Researcher: An exposed phenylalanine on a strand marks this site on the target, an SseB protein N-terminal domain-containing protein.

Target: MDFDQLVAEAQFGQSKTGEHALWKAALTLDRWYFLGAGQDDDVEPMFAQHDGKTHLLAFTDEDRAQAMAEQLEQRSGSRPAILHMDVPDAIDYLRVLDEDGQVAGVHFNNGAHAFGESLVNIIEMSKRYRG

Starting minibinder: QSIELDSARNDGGIIYVIVDPDRGSVIFFFFKSLDIEEIREALLKVIIDFLENFDPDDEEDIRILMILLRVYLELEEEEQ

Modelled complex:
Amino acid sequence: MDFDQLVAEAQFGQSKTGEHALWKAALTLDRWYFLGAGQDDDVEPMFAQHDGKTHLLAFTDEDRAQAMAEQLEQRSGSRPAILHMDVPDAIDYLRVLDEDGQVAGVHFNNGAHAFGESLVNIIEMSKRYRG
Amino acid sequence: QSIELDSARNDGGIIYVIVDPDRGSVIFFFFKSLDIEEIREALLKVIIDFLENFDPDDEEDIRILMILLRVYLELEEEEQ
Repeated sequence: MDFDQLVAEAQFGQSKTGEHALWKAALTLDRWYFLGAGQDDDVEPMFAQHDGKTHLLAFTDEDRAQAMAEQLEQRSGSRPAILHMDVPDAIDYLRVLDEDGQVAGVHFNNGAHAFGESLVNIIEMSKRYRG
Repeated sequence: QSIELDSARNDGGIIYVIVDPDRGSVIFFFFKSLDIEEIREALLKVIIDFLENFDPDDEEDIRILMILLRVYLELEEEEQ
């Protein structure tokens, strides 16, 4: 699945069809990837804050997570770990984050083809696409 | 693309501060859930460090500093 193509198609217009296809693809993946720090039972995923809003940083595949980890290592000397969750488990985690109230959404992939959405909307879409 | 990357340590670990001068934005990456005051303190440390080597004749340094200061003030307003 080429998520860069799906993002580009979603951006070309106000078409709900393109956004629908993007989120259906993301929510029907087997797993999502994250960056992490810590060891054993203290592992924490990476978050991003922009314009006062905090998002969980996620990746649609391992290669994208590895690329981000390499960029951060080059700048800080420390390489984040690569984490993964099966998507149903990730959705349960999103419900916990939503109840906590500190995280506004999920931001997938970094760079020109990044895409994101609020926790509430992702959870609702998961009911539709993973039924 | 000119992006100023810096990292700060606080009690909760490493916070990455990435400046995009072309878009006038700052993005923070961190591993522990942080409140706005903690993010603001990390940004202040980055500003102080940036000022140690600041060149007032360099237009890019001026732009980066103005972006950092604007974001810092915006974080203060969000606490109201």

Modeller: Every structure and outcome here is a computer prediction, not a measurement. That phenylalanine is target F47. The binder's third strand pairs with it and target Q49 through backbone hydrogen bonds.

Researcher: Binder I18 grazes target R75, while I27 rests on target H50 and I39 on target Q49. Might the I18→W + I27→V + I39→Y mutant bind more poorly?

Modeller: Yes, poorer binding is expected. No reliable pose emerges. The added aromatic bulk may fit badly, but the substitutions cannot be judged separately.

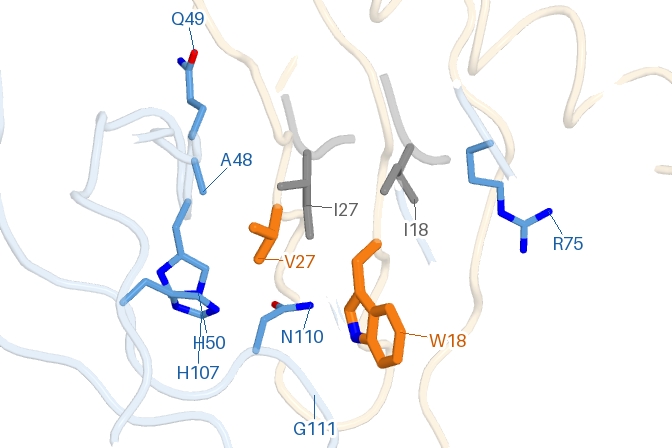
I27→V + I18→W near target H50 and R75, with old side chains gray, new ones orange and target residues blue. Only one of the repeated predictions is pictured each time, with dashes for its possible hydrogen bonds; the text follows the consensus of the predictions, so the two can differ.

Researcher: Binder L5 touches target R75; F30 lies against target F47, Q49 and T54; F31 meets target G36, A37, M46 and P80. Is L5→D + F30→Y + F31→M beneficial, detrimental or neutral?

Modeller: Detrimental, by prediction, with the binder's placement uncertain. Trading leucine for a short, charged aspartate may cost packing.

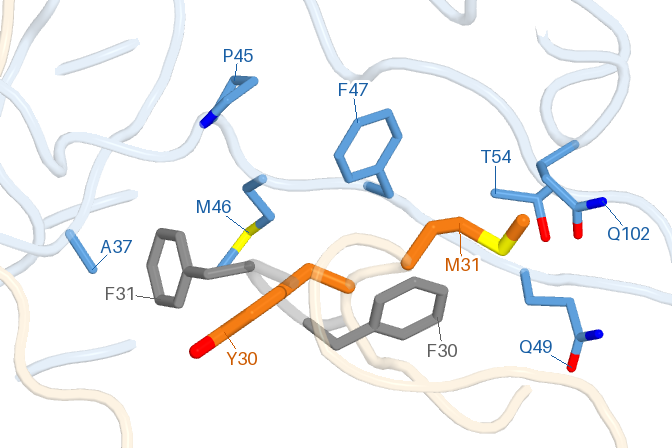
F31→M + F30→Y, overlaid on the earlier pose, near target M46 and F47.

Researcher: Binder Y16 touches target M46 and L72 and hydrogen-bonds to S76. Binder F29 nestles among target M46, A48, L57 and M68, and I39 meets target Q49. How does Y16→Q + F29→L + I39→D compare with the current lead?

Modeller: It should bind far worse. There is no dependable pose, but removing both rings plausibly leaves that hydrophobic patch poorly covered.

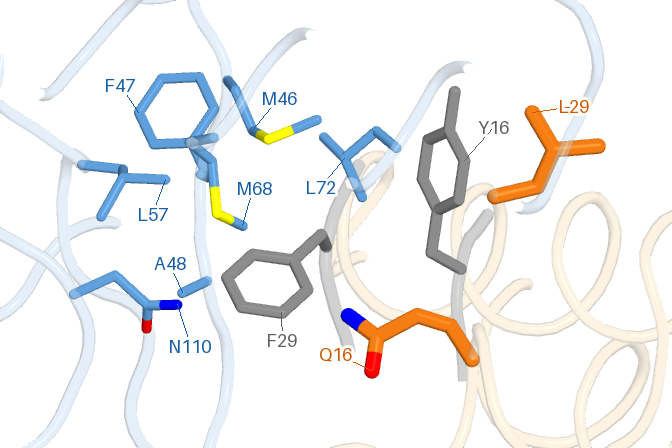
Y16→Q + F29→L, overlaid on the earlier pose, near target M46, L57 and L72.

Researcher: Binder K32, in a loop, brushes target E44. K32→L would impair recognition: true?

Modeller: True, impairment is predicted, and the pose becomes uncertain. Leucine may forfeit a useful attraction to nearby acidic groups.

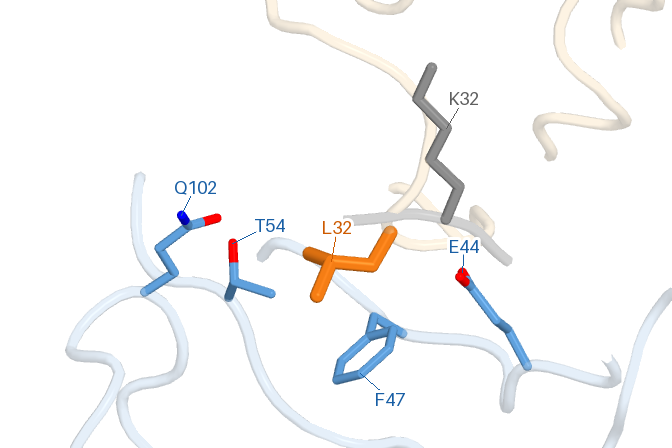
K32→L near target E44 and F47.

Researcher: On the third strand, V26 skims target Q49 and H50, I27 touches H50, and F29 fills the hydrophobic patch. How would V26→S + I27→H + F29→V change the interaction?

Modeller: It would be expected to weaken it. The new contacts are unresolved, though valine may be too short to replace the ring.

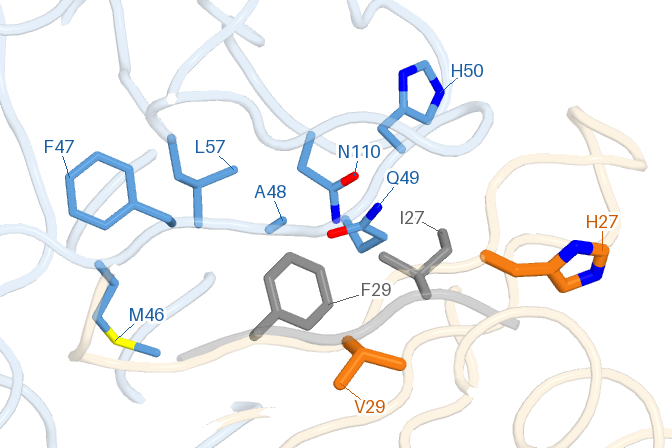
F29→V + I27→H near target A48, H50 and L57.

Researcher: Binder G24 has no steady partner, F30 covers target F47, Q49 and T54, and S33 grazes target Q102. Does G24→K + F30→K + S33→D impair binding?

Modeller: Yes, predicted binding is severely impaired. With three new charges and no trustworthy pose, the cause stays open.

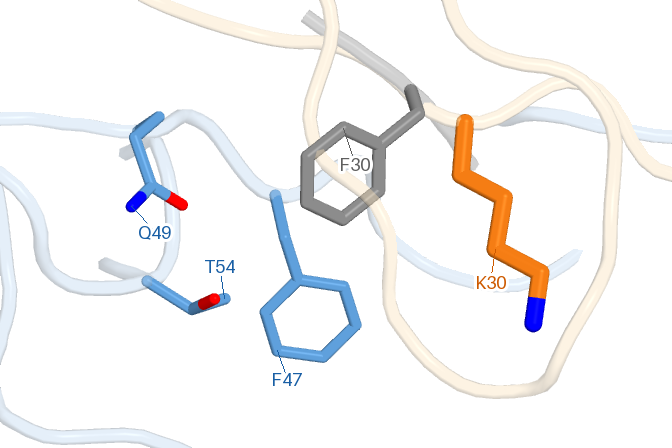
F30→K beside target F47, Q49 and T54.

Researcher: Binder I18, on the second strand, hardly reaches target R75. Might I18→Q bind more poorly?

Modeller: No; it should bind far better, and it becomes the current lead. Q18 hydrogen-bonds to target N110, while binder L5, I14 and I27 gain packing against target Q71, S76 and A48, respectively. An amide can form a bond that isoleucine cannot, which probably helps seat the whole sheet.

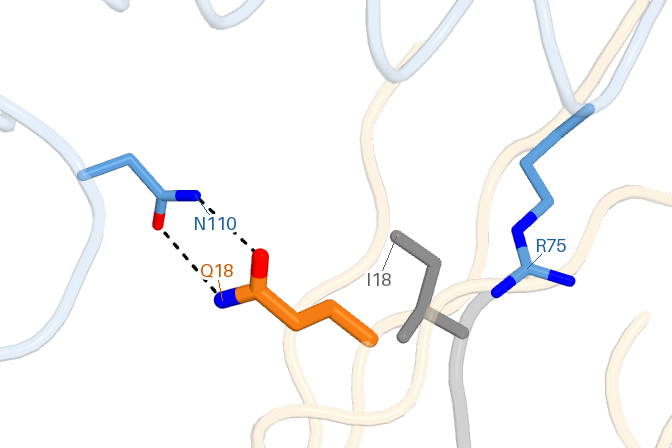
I18→Q near target R75 and N110.

Researcher: Binder I3 and E4 lack steady contacts, and F30 still lies on target F47, Q49 and T54. Choose a label for I3→V + E4→F + F30→R: beneficial, detrimental or neutral.

Modeller: Beneficial in the prediction, so all three carry forward. R30 keeps the backbone bond to target F47 and hydrogen-bonds to Q49 and T54. V3 and F4 make no lasting contact, so arginine's polar bonds are the likeliest explanation, though not an isolated one.

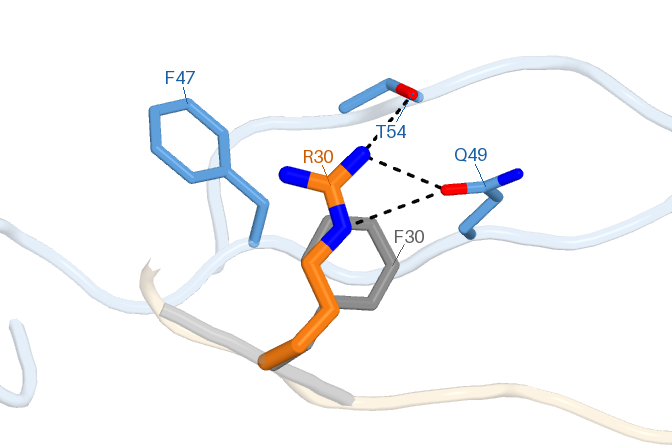
F30→R beside target F47, Q49 and T54.

Researcher: Binder I36, in the first helix, has no regular target partner. Following I36→Q, how does binding compare?

Modeller: Modelled binding is comparable, and the current lead stays. Q36 also finds no steady partner, which probably explains it.

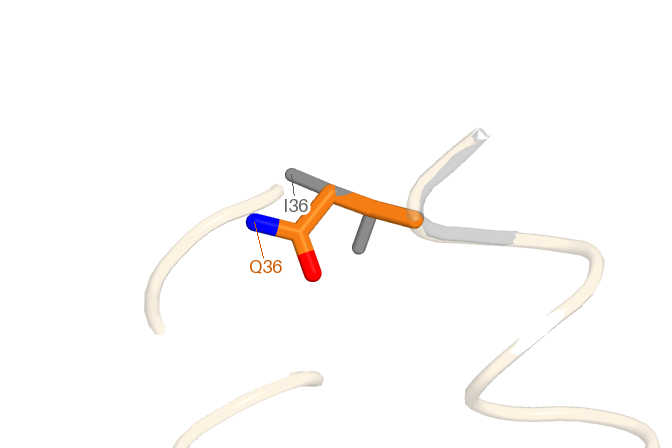
I36→Q, with no target residue close enough to draw.

Researcher: Binder F28 pairs with and leans on target Q49; R30 bonds to target F47, Q49 and T54; F31 sits around target A37, M46 and P80. Is it true that F28→Y + R30→L + F31→L would impair recognition?

Modeller: True, and the predicted loss is large. No clear pose remains. Leucine's inability to make arginine's side-chain hydrogen bonds may contribute.

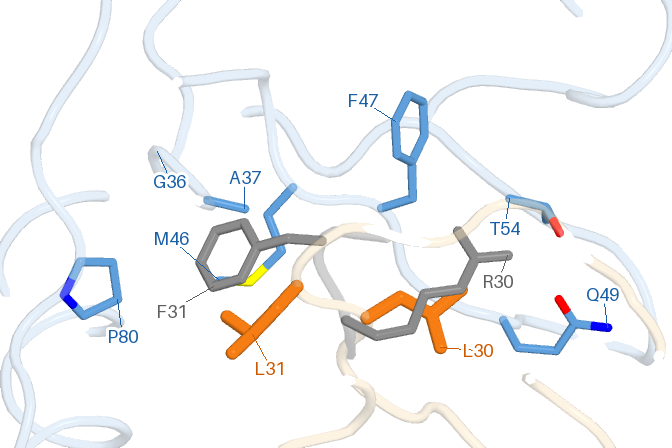
F31→L + R30→L near target M46, F47 and Q49.

Researcher: Binder Q18 bonds to target N110, V26 skims target Q49 and H50, and R30 engages target F47, Q49 and T54. What would Q18→Y + V26→T + R30→N do to the interaction?

Modeller: It should weaken it greatly. The pose is unresolved; tyrosine may be too bulky beside target N110, and asparagine too short for arginine's partners.

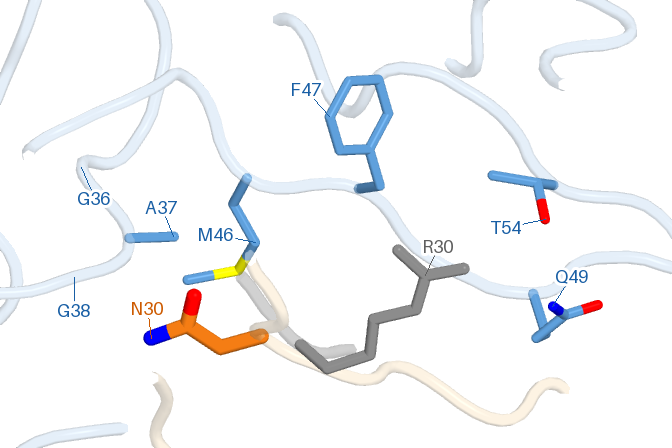
R30→N near target F47, Q49 and T54.

Researcher: Binder Q18 and R30 hold those same bonds, while binder F54 has no steady contact. Does Q18→R + R30→F + F54→I impair binding?

Modeller: Yes, computed binding falls sharply. R18 still bonds to target N110, and F30 keeps the backbone pairing but replaces the other hydrogen bonds with packing. Binder F4 now meets target M68, Q71 and L72, while L5 loses Q71, L72 and its backbone bond to target R75. Reaching N110 is apparently not enough by itself.

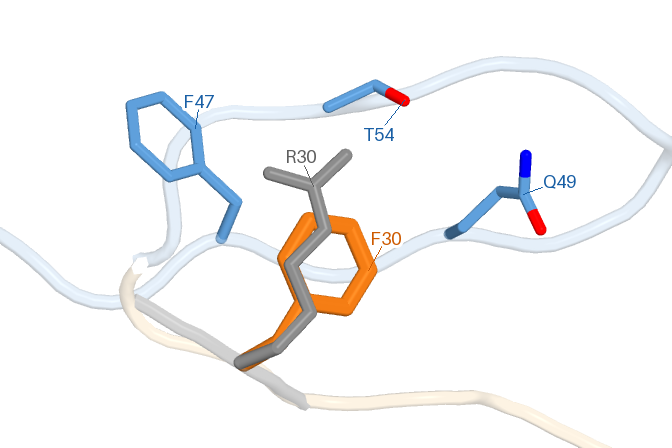
R30→F beside target F47, Q49 and T54.

Researcher: Binder L5 lies along target Q71, L72 and R75, F28 on target Q49, and F31 around target M46 and P80. Might L5→M + F28→L + F31→L bind more poorly?

Modeller: Yes, much poorer binding is expected, without a reliable pose. All three remain hydrophobic, suggesting that shape matters too.

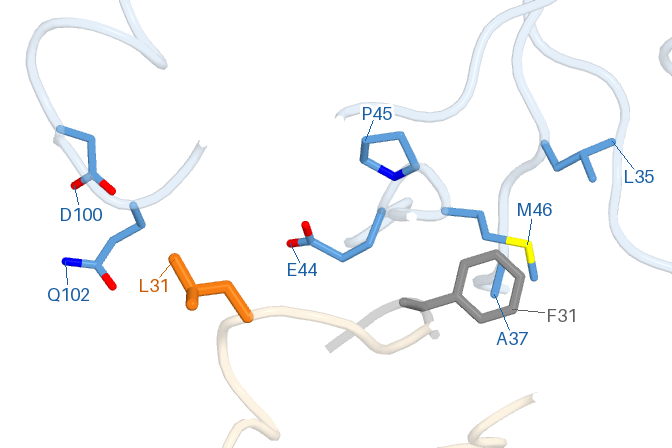
F31→L, overlaid on the earlier pose, near target A37, P45 and M46.

Researcher: Binder R30 bonds to target F47, Q49 and T54; F31 touches target G36, A37, P45, M46 and P80; I36 has no steady partner. Is R30→K + F31→P + I36→Q beneficial, detrimental or neutral?

Modeller: Beneficial, as modelled, and this becomes the current lead. K30 keeps the backbone bond and rests against target Q49, which Q36 brushes. P31 touches the target only lightly. However, binder K32 gains packing on target F47 and a salt bridge to D100, and binder S7 meets target S76. Proline may shape the loop to present K32, though no mutant isolates it.

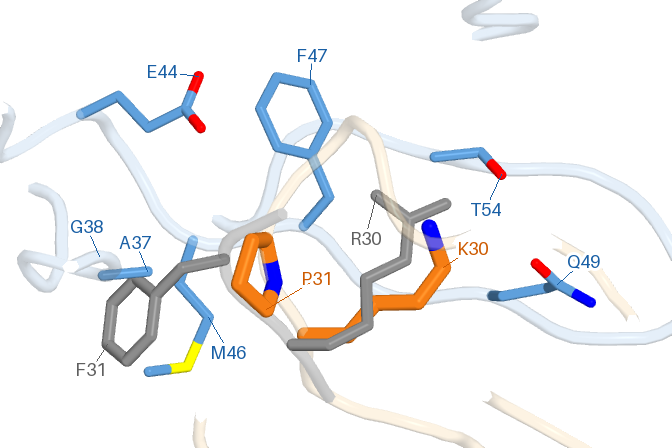
F31→P + R30→K near target A37, F47 and Q49.

Researcher: Binder Y16 touches target L72 and bonds to S76, R23 grazes target G111 and A112, and F28 pairs with target Q49. Following Y16→N + R23→M + F28→S, how does the binder compare?

Modeller: It is predicted to bind far worse than the current lead, with no settled placement. Small polar side chains probably cannot replace the two rings' packing.

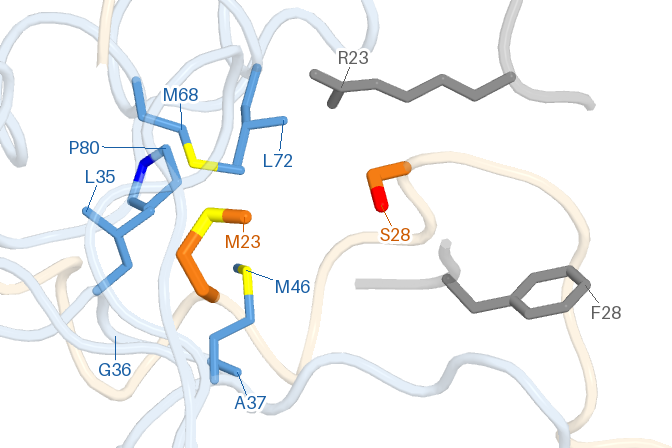
R23→M + F28→S, overlaid on the earlier pose, with target M46, M68 and L72.

Researcher: Binder R23 and F28 sit as before, and F29 contacts target M46, A48, L57, M68 and N110. R23→H + F28→I + F29→Y would impair recognition: true?

Modeller: True, recognition is expected to suffer. H23 has no steady contact, I28 keeps only the backbone bond, and Y29 exchanges target N110 for L72. Binder P31 and K32 gain packing, but S7 loses its packing on target R75 and S76, and Y16 its bond to S76. The added hydroxyl may suit the hydrophobic patch poorly, or the missing F28 ring may matter.

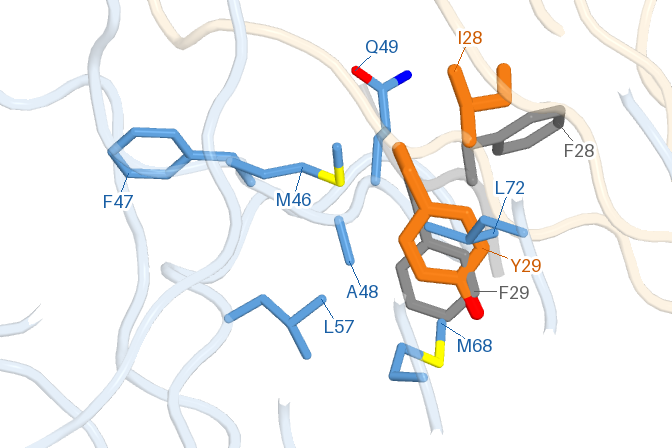
F29→Y + F28→I near target Q49, M68 and L72.

Researcher: Which design comes out best?

Modeller: The one carrying I3→V + E4→F + I18→Q + F30→K + F31→P + I36→Q. It has a confidently modelled interface and is predicted to bind far better than the start.

Final sequence: QSVFLDSARNDGGIIYVQVDPDRGSVIFFKPKSLDQEEIREALLKVIIDFLENFDPDDEEDIRILMILLRVYLELEEEEQ

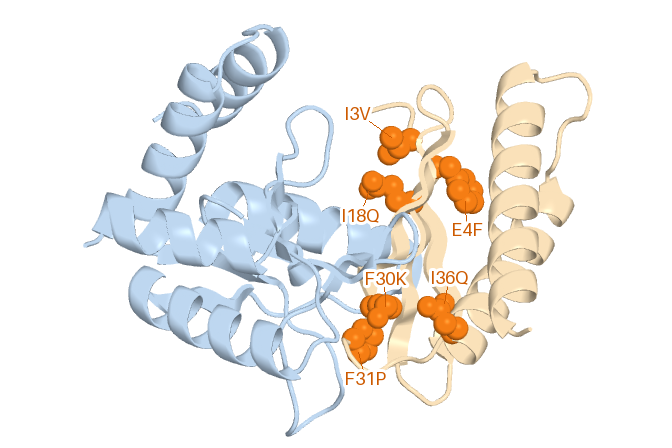
The final complex, with the target pale blue, the binder pale orange and substituted side chains as orange spheres.

Researcher: What does this target want from a binder?

Modeller: The predictions favor a strand whose positions 28 and 30 pair with the backbone of target Q49 and F47. They favor phenylalanine at binder 28 and 29, the latter over target M46, L57 and M68, with binder I27 against target A48 and H50. Binder L5, S7, I14 and Y16 cover the target helix from Q71 to S76.

Among polar residues, glutamine at binder 18, facing target N110, has the clearest support. Lysine at binder 32 can reach target D100, and arginine or lysine suits 30, depending on the accompanying substitutions. Binder 31 can be proline, at least alongside K30. The predictions disfavor leucine at 32 and, on the evidence of combined substitutions only, bulky aromatics at 18 or loss of the rings at 16, 28 and 29.